The starting design is a 74-residue minibinder that lays two helices against a mostly helical surface of its target, a Zf-RVT domain-containing protein from Cephalotus follicularis.

Target: MSLGIVDSATCAFNCGDNENVAHLFFACPYSSYVWKKVLGFCNIFRSLLPWLDEIQWMVDHSRGKTLSQNLRKLAFGVTTYHIWMERNRRCFRNTYLPPEEIISRIQGEVAAKLSIIARDRSYGEREHSLCINWGINTC

Starting design: MTEEEEREVEREAKRFMKEVKAAKEELKEILKKLKGDDDDDDDLDVLYFLFDFFLITFRIGAKEFIRELREEER

Here is the predicted structure of the unmutated complex.
């Protein structure tokens, strides 16, 4: 029973690389594009890092309970979920959503959850800018 | 989607969960080196929170995906 056969799996987004967690999140061109857009909604504008360094960045910058810090953690989780679902659609259903549709689904889900989080807080200009990015007028 | 395909979806989810668990242990070691012998509880809390998202994503996402496919096949 050779586990080496598992390594023959290619990226579901047909980028030419092998699939593993580090590639799927977020080295693949498809997932890179999605995650970079999501970071932009969080007012984060930087080059993407390898997967463990992305997680380390999150550890370094999201220790608190501010709106922006909770938003990043939420957006990270929602993004990984939607990329996983699209990867499965491509692997098992031979159907393909464009990355803009995935981004739209991420935006909608995060906005809904953020509206709940934001209800109980007063906010400054930085937080107001984030609410605008996500389409929430009541921050 | 066949029963075999559903098992394949779940098998792949478990494979990815195994990779995530290994990465979690690797990052714990990196944090220990950066902080010396001291653990930073806030850093570990964030790390565990993010990795819990990954584990939830793979396990729950696989089940949700199979459910969606079954509904499409009525």
């Amino acid at each position: 029973m050779s586990l080496g056969i598992v390594d023959s799996a290619t990226c579901a987004f047909n980028c030419g690389d092998n699939e593993n967690v580090a590639h799927l999140f977020f080295a693949c061109p498809y997932s890179s594009y999605v995650w970079k857009k999501v970071l932009g909604f969080c007012n984060i504008f930087r080059s993407l890092l390898p997967w463990l360094d992305e997680i380390q960045w999150m550890v370094d910058h999201s220790r608190g309970k501010t709106l922006s810090q909770n938003l990043r953690k939420l957006a990270f989780g929602v993004t990984t979920y939607h990329i996983w679902m699209e990867r499965n659609r491509r692997c098992f259903r031979n159907t393909y959503l464009p990355p803009e549709e995935i981004i739209s689904r991420i935006q909608g889900e995060v906005a809904a959850k953020l509206s709940i989080i934001a209800r109980d807080r007063s906010y400054g200009e930085r937080e107001h800018s984030l609410c605008i990015n996500w389409g929430i007028n009541t921050c | 989607m066949t029963e075999e395909e559903e098992r394949e979806v779940e098998r792949e989810a478990k494979r990815f969960m195994k990779e995530v668990k290994a990465a979690k242990e690797e990052l714990k070691e990196i944090l220990k080196k950066l902080k010396g012998d001291d653990d930073d509880d806030d850093d570990l809390d964030v790390l565990y929170f993010l990795f819990d998202f990954f584990l939830i994503t793979f396990r729950i996402g696989a089940k949700e995906f199979i459910r969606e496919l079954r509904e499409e096949e009525r």

On binder helix 1, F16 rests against target E19, V21, L24 and W84. Helix 2 runs from a salt bridge with target R63 to another with R93, presenting L50, F51, F54, F58 and F65 to the largely nonpolar surface between them.

All structures and binding changes here are computed predictions, not laboratory measurements. Each design is compared with its parent, the best design so far.

## L50F

Problem: Binder L50 touches target M58 and F76. What does L50F do to target engagement?

Solution: Engagement is predicted to strengthen, and this design becomes the parent. F50 keeps both contacts and also reaches target I55, V59 and K73. The larger ring probably fills this hydrophobic patch more completely.

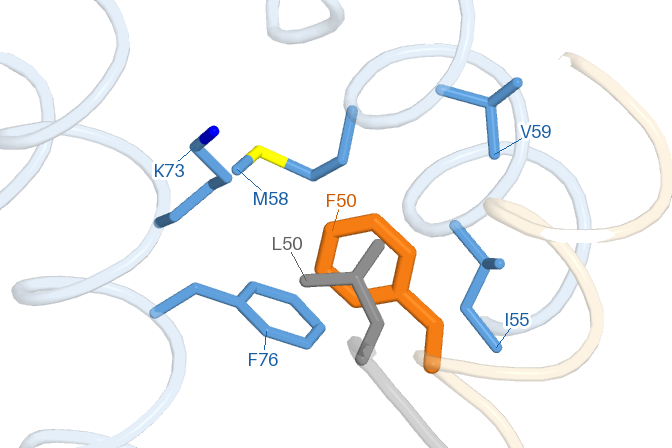
L50F beside target I55, M58, V59, K73 and F76, with the old side chain gray, the new one orange and target residues blue. Throughout, dashed lines are the polar contacts of just the one model drawn; the text goes by what most predictions agree on, which may be fewer bonds.

## F65G

Problem: Binder F65 lies against target M85, N88, R89 and F92. Which way does binding move with F65G?

Solution: Sharply downward in the prediction, so the parent stays. The binder cannot be placed reliably. Glycine removes the ring and may also loosen helix 2.

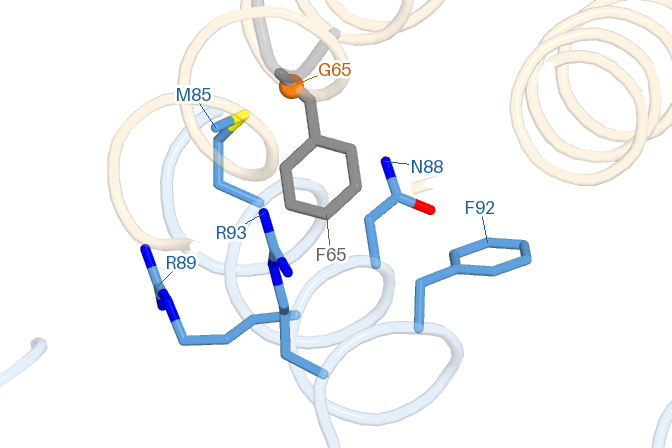
F65G with target M85, N88, R89, F92 and R93.

## V9L+F65V

Problem: Binder V9 and F65 both touch target F92, from different helices. Should V9L+F65V bind worse than the parent?

Solution: Yes, it is predicted to bind far worse and is dropped. L9 touches target W84 and F92, while V65 keeps only M85 and N88. Valine's short reach is a plausible cause, though V9L may contribute.

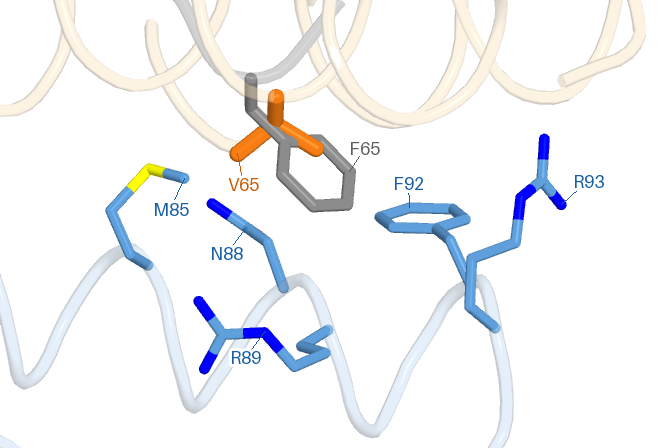
F65V with target M85, N88, R89, F92 and R93.

## F53K+F65L

Problem: Binder F53 covers target G77, and F65 sits by M85, N88, R89 and F92. Is F53K+F65L bad news for binding?

Solution: Yes, predicted binding suffers, and the parent stays. K53 still meets target G77, while L65 touches N88, F92 and R93 but loses M85 and R89. Leucine may only partly replace the ring, although the two mutations are not separated.

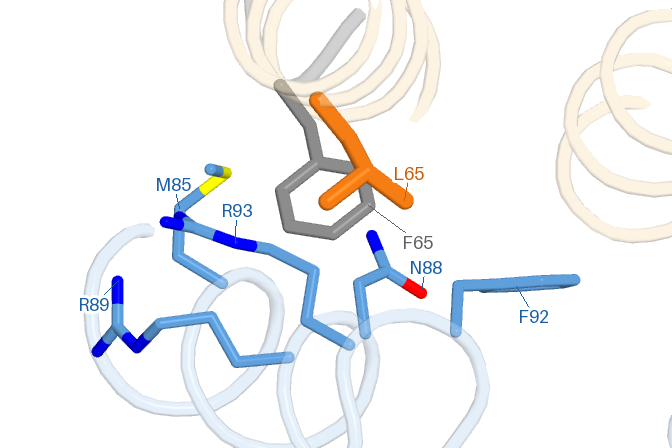
F65L with target M85, N88, R89, F92 and R93.

## F16H

Problem: Binder F16 nestles among target E19, V21, L24, W84 and R87. What does F16H mean for engagement?

Solution: Much weaker engagement is expected, and the mutation is dropped. H16 hydrogen-bonds to target E19 and keeps V21 and W84, but loses L24 and R87. The new bond apparently cannot repay the lost packing.

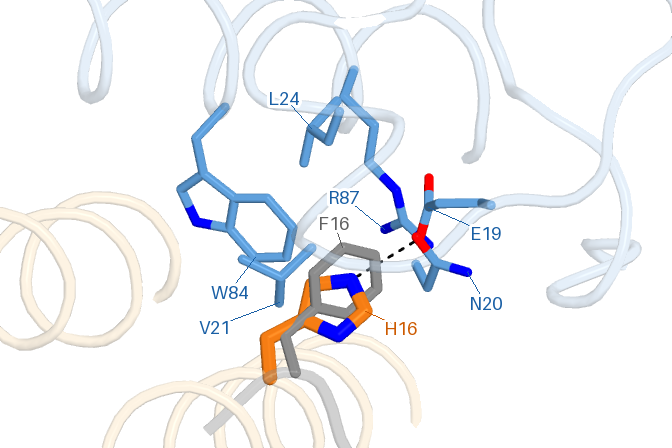
F16H with target E19, V21, L24, W84 and R87.

## V9K+F50Q

Problem: Binder V9 touches target F92, and F50 contacts I55, M58, V59, K73 and F76. Where does binding go with V9K+F50Q?

Solution: Predicted binding falls steeply, and the parent stays. No dependable arrangement emerges. Both mutations put polar groups at greasy contacts, so either could be responsible.

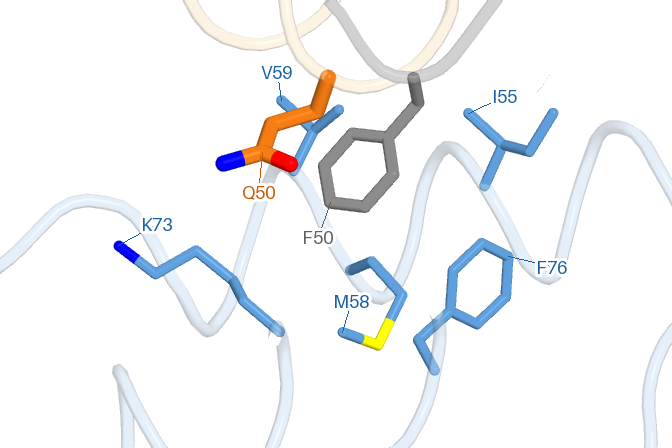
F50Q laid onto the parent's pose, with target I55, M58, V59, K73 and F76.

## D43Q+G61D

Problem: Binder D43 forms a salt bridge with target R63, and G61 grazes Y81, W84 and M85. Should D43Q+G61D bind less well than the parent?

Solution: Yes, far less well by prediction, so it is set aside. Its placement is uncertain. Losing the charge pair could hurt, as could forcing aspartate against nonpolar side chains.

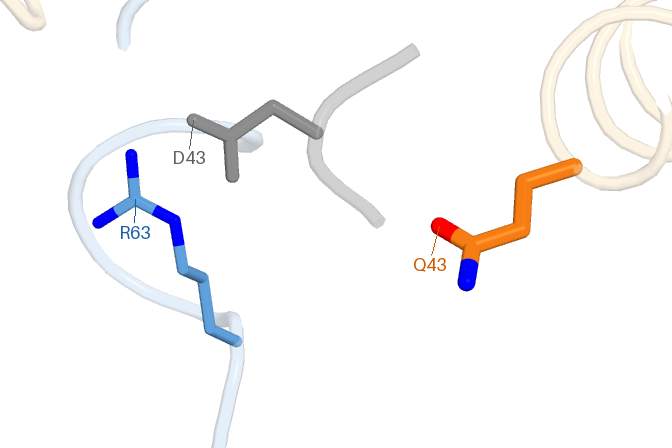
D43Q laid onto the parent's pose, with target R63.

## R15F+F50D

Problem: Binder R15 pairs with target E19 near the like-charged R87, while F50 occupies the patch around M58 and F76. Does R15F+F50D spell trouble?

Solution: Yes, modelled binding suffers badly, and the parent stays. There is no trustworthy complex to inspect. Burying a charge at position 50 is probably costly, and the lost salt bridge may add to that.

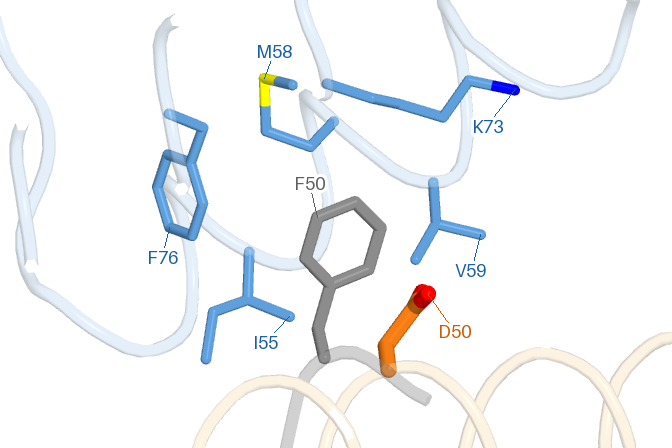
F50D laid onto the parent's pose, with target I55, M58, V59, K73 and F76.

## E64P

Problem: Binder E64, in helix 2, only brushes target Y81 and M85. What follows for engagement from E64P?

Solution: Engagement is predicted to weaken greatly, and the mutation is dropped. P64 makes no lasting target contact, and helix 1 loses some contacts with target W84, R87 and F92. Proline lacks a backbone amide hydrogen and probably distorts helix 2.

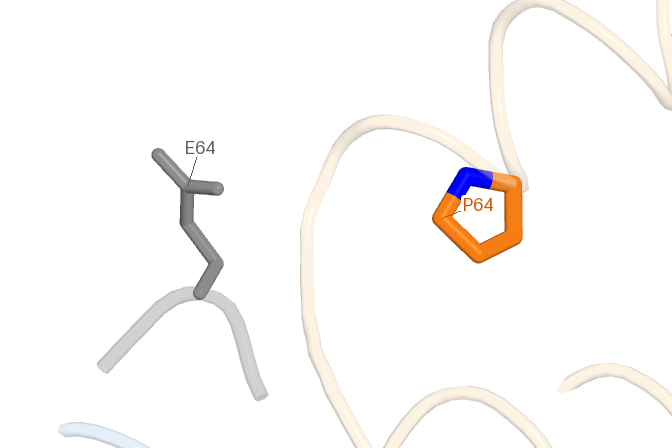
E64P, with the old binder laid onto the new pose and no target residue near enough to draw.

## M1K+E64D

Problem: Binder M1, in the terminal loop, has no regular target partner, and E64 skims target Y81 and M85. Which direction does binding take with M1K+E64D?

Solution: Predicted binding stays about flat, so the parent remains. K1 grazes target L3, while D64 hydrogen-bonds to Y81 and touches M85. These peripheral contacts seem to add little.

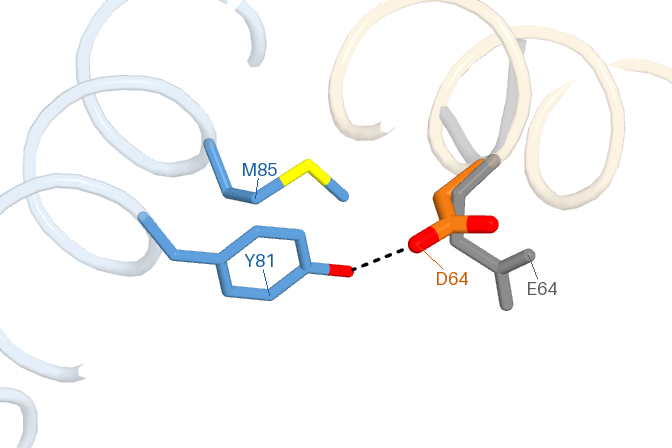
E64D with target Y81 and M85.

## V46L+F53Q

Problem: On helix 2, binder V46 touches target V59 and F53 covers G77. Should V46L+F53Q bind worse than the parent?

Solution: No, it is predicted to bind better and becomes the parent, with F50 retained. L46 reaches target R63 as well as V59, and Q53 lies against F76. Leucine's extra reach may help, as may a polar residue at position 53, but neither is tested alone.

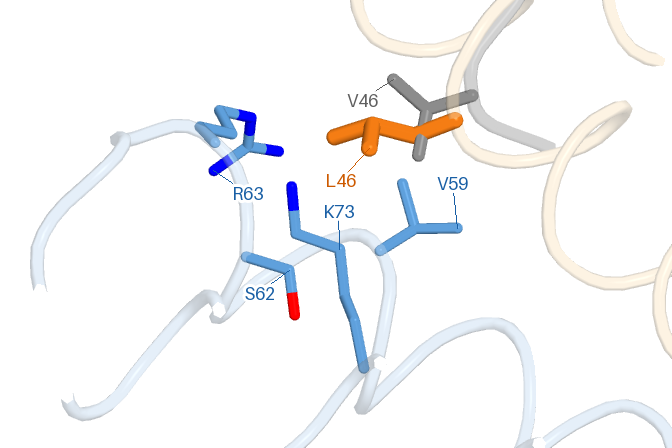
V46L with target V59, S62, R63 and K73.

## T57S

Problem: Binder T57 hydrogen-bonds to target T80 and W84 and rests against both, along with Y81. How does T57S affect engagement?

Solution: Little change is predicted, and the parent stays. S57 keeps those bonds and adds one to the backbone of target Y81, but loses packing against W84. The hydroxyl may matter more than the methyl group.

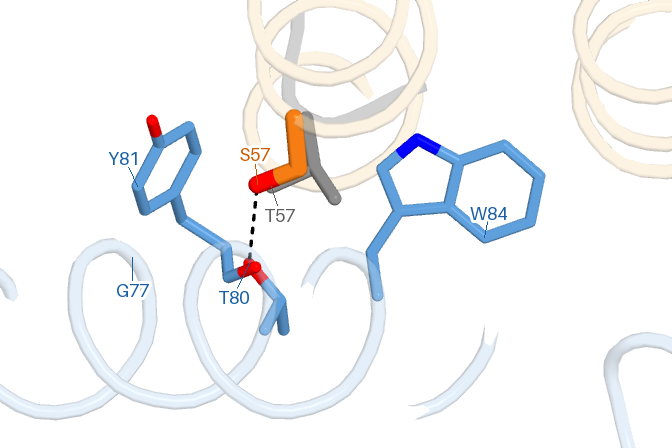
T57S with target G77, T80, Y81 and W84.

## E12H+I60R

Problem: Binder E12 forms a salt bridge with target R87 and touches F92, while I60 has no consistent contact. Which way does E12H+I60R move binding?

Solution: Essentially nowhere in the prediction, so neither mutation is kept. H12 hydrogen-bonds to target R87 and touches F92, and R60 meets Y81. These contacts may offset the lost charge pairing.

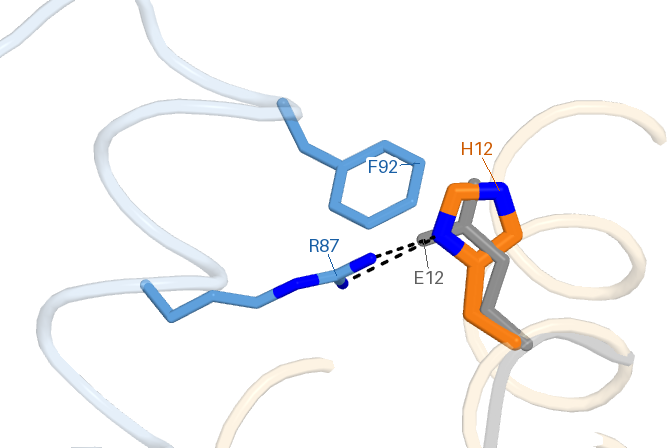
E12H with target R87 and F92.

## F54I

Problem: Binder F54 sits among target F25, W51, I55, F76 and T80. Does binding rise or fall with F54I?

Solution: Computed binding is about level, and the parent stays. I54 loses target I55 and T80 but keeps the aromatic neighbors, suggesting that a smaller hydrophobic residue suffices.

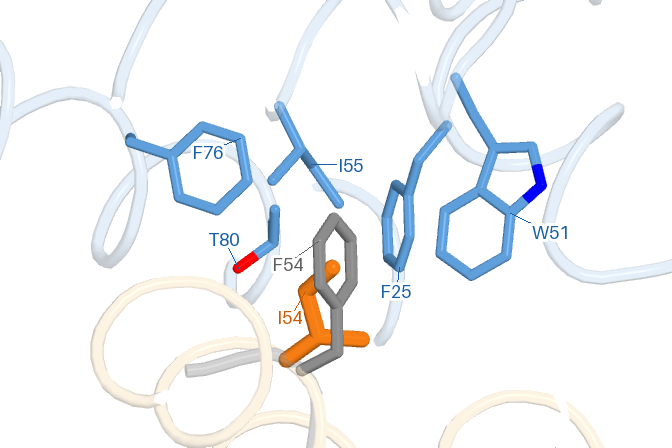
F54I with target F25, W51, I55, F76 and T80.

## F58W

Problem: Binder F58 contacts target V21, F25 and W84, with a backbone hydrogen bond to W84. Should F58W bind worse than the parent?

Solution: Yes, it is expected to bind far worse and is dropped. W58 keeps the same neighbors but loses the hydrogen bond. The bulkier ring may shift the helix out of a snug fit.

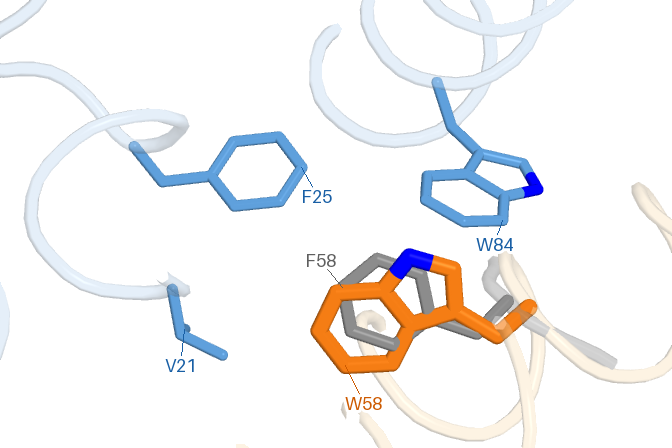
F58W with target V21, F25 and W84.

## E5I+E64Q

Problem: Binder E5 forms a salt bridge with target R93, and E64 lightly contacts Y81 and M85. Is E5I+E64Q bad news for binding?

Solution: No, the prediction is roughly neutral, and the parent stays. I5 rests against target F92 and Q64 against M85, perhaps compensating for the salt bridge.

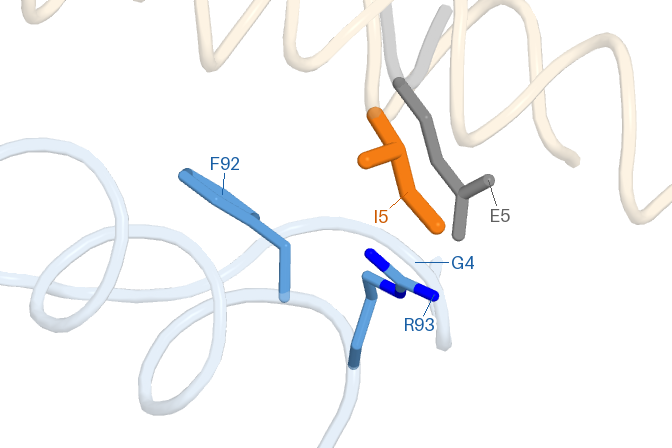
E5I with target G4, F92 and R93.

## What this target wants

The best design is L50F+V46L+F53Q, predicted to bind far better than the start, with a confidently modelled interface.

Final design: MTEEEEREVEREAKRFMKEVKAAKEELKEILKKLKGDDDDDDDLDLLYFFFDQFLITFRIGAKEFIRELREEER

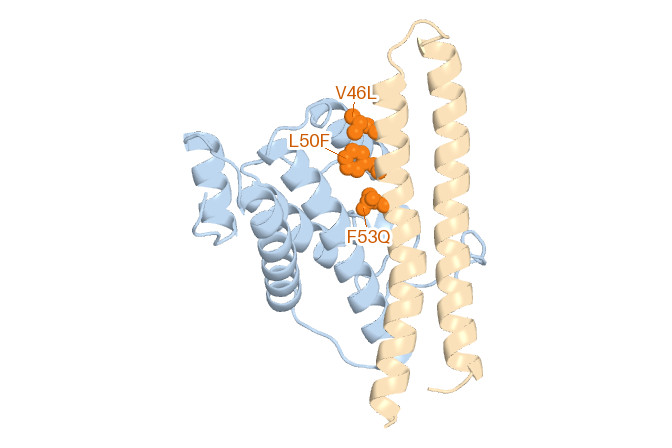
The final complex, with the target pale blue, the binder pale orange and side chains that differ from the start as orange spheres.

The predictions favor phenylalanine at binder positions 16, 50, 58 and 65. F16 and F58 flank target V21 and W84, F50 fills the patch around M58 and F76, and F65 lies between M85 and F92. They also favor binder L46 together with Q53. Position 54 accepts phenylalanine or isoleucine, and position 57 accepts threonine or serine, whose hydroxyl can bond to target T80. Binder positions 1, 5, 12, 60 and 64 tolerate some variation.

The predictions disfavor histidine at 16, tryptophan at 58, proline at 64 and glycine at 65. Paired mutations also suggest, less certainly, avoiding polar residues at 50, smaller hydrophobic residues at 65, and aspartate at 61 combined with loss of the binder's D43 salt bridge to target R63.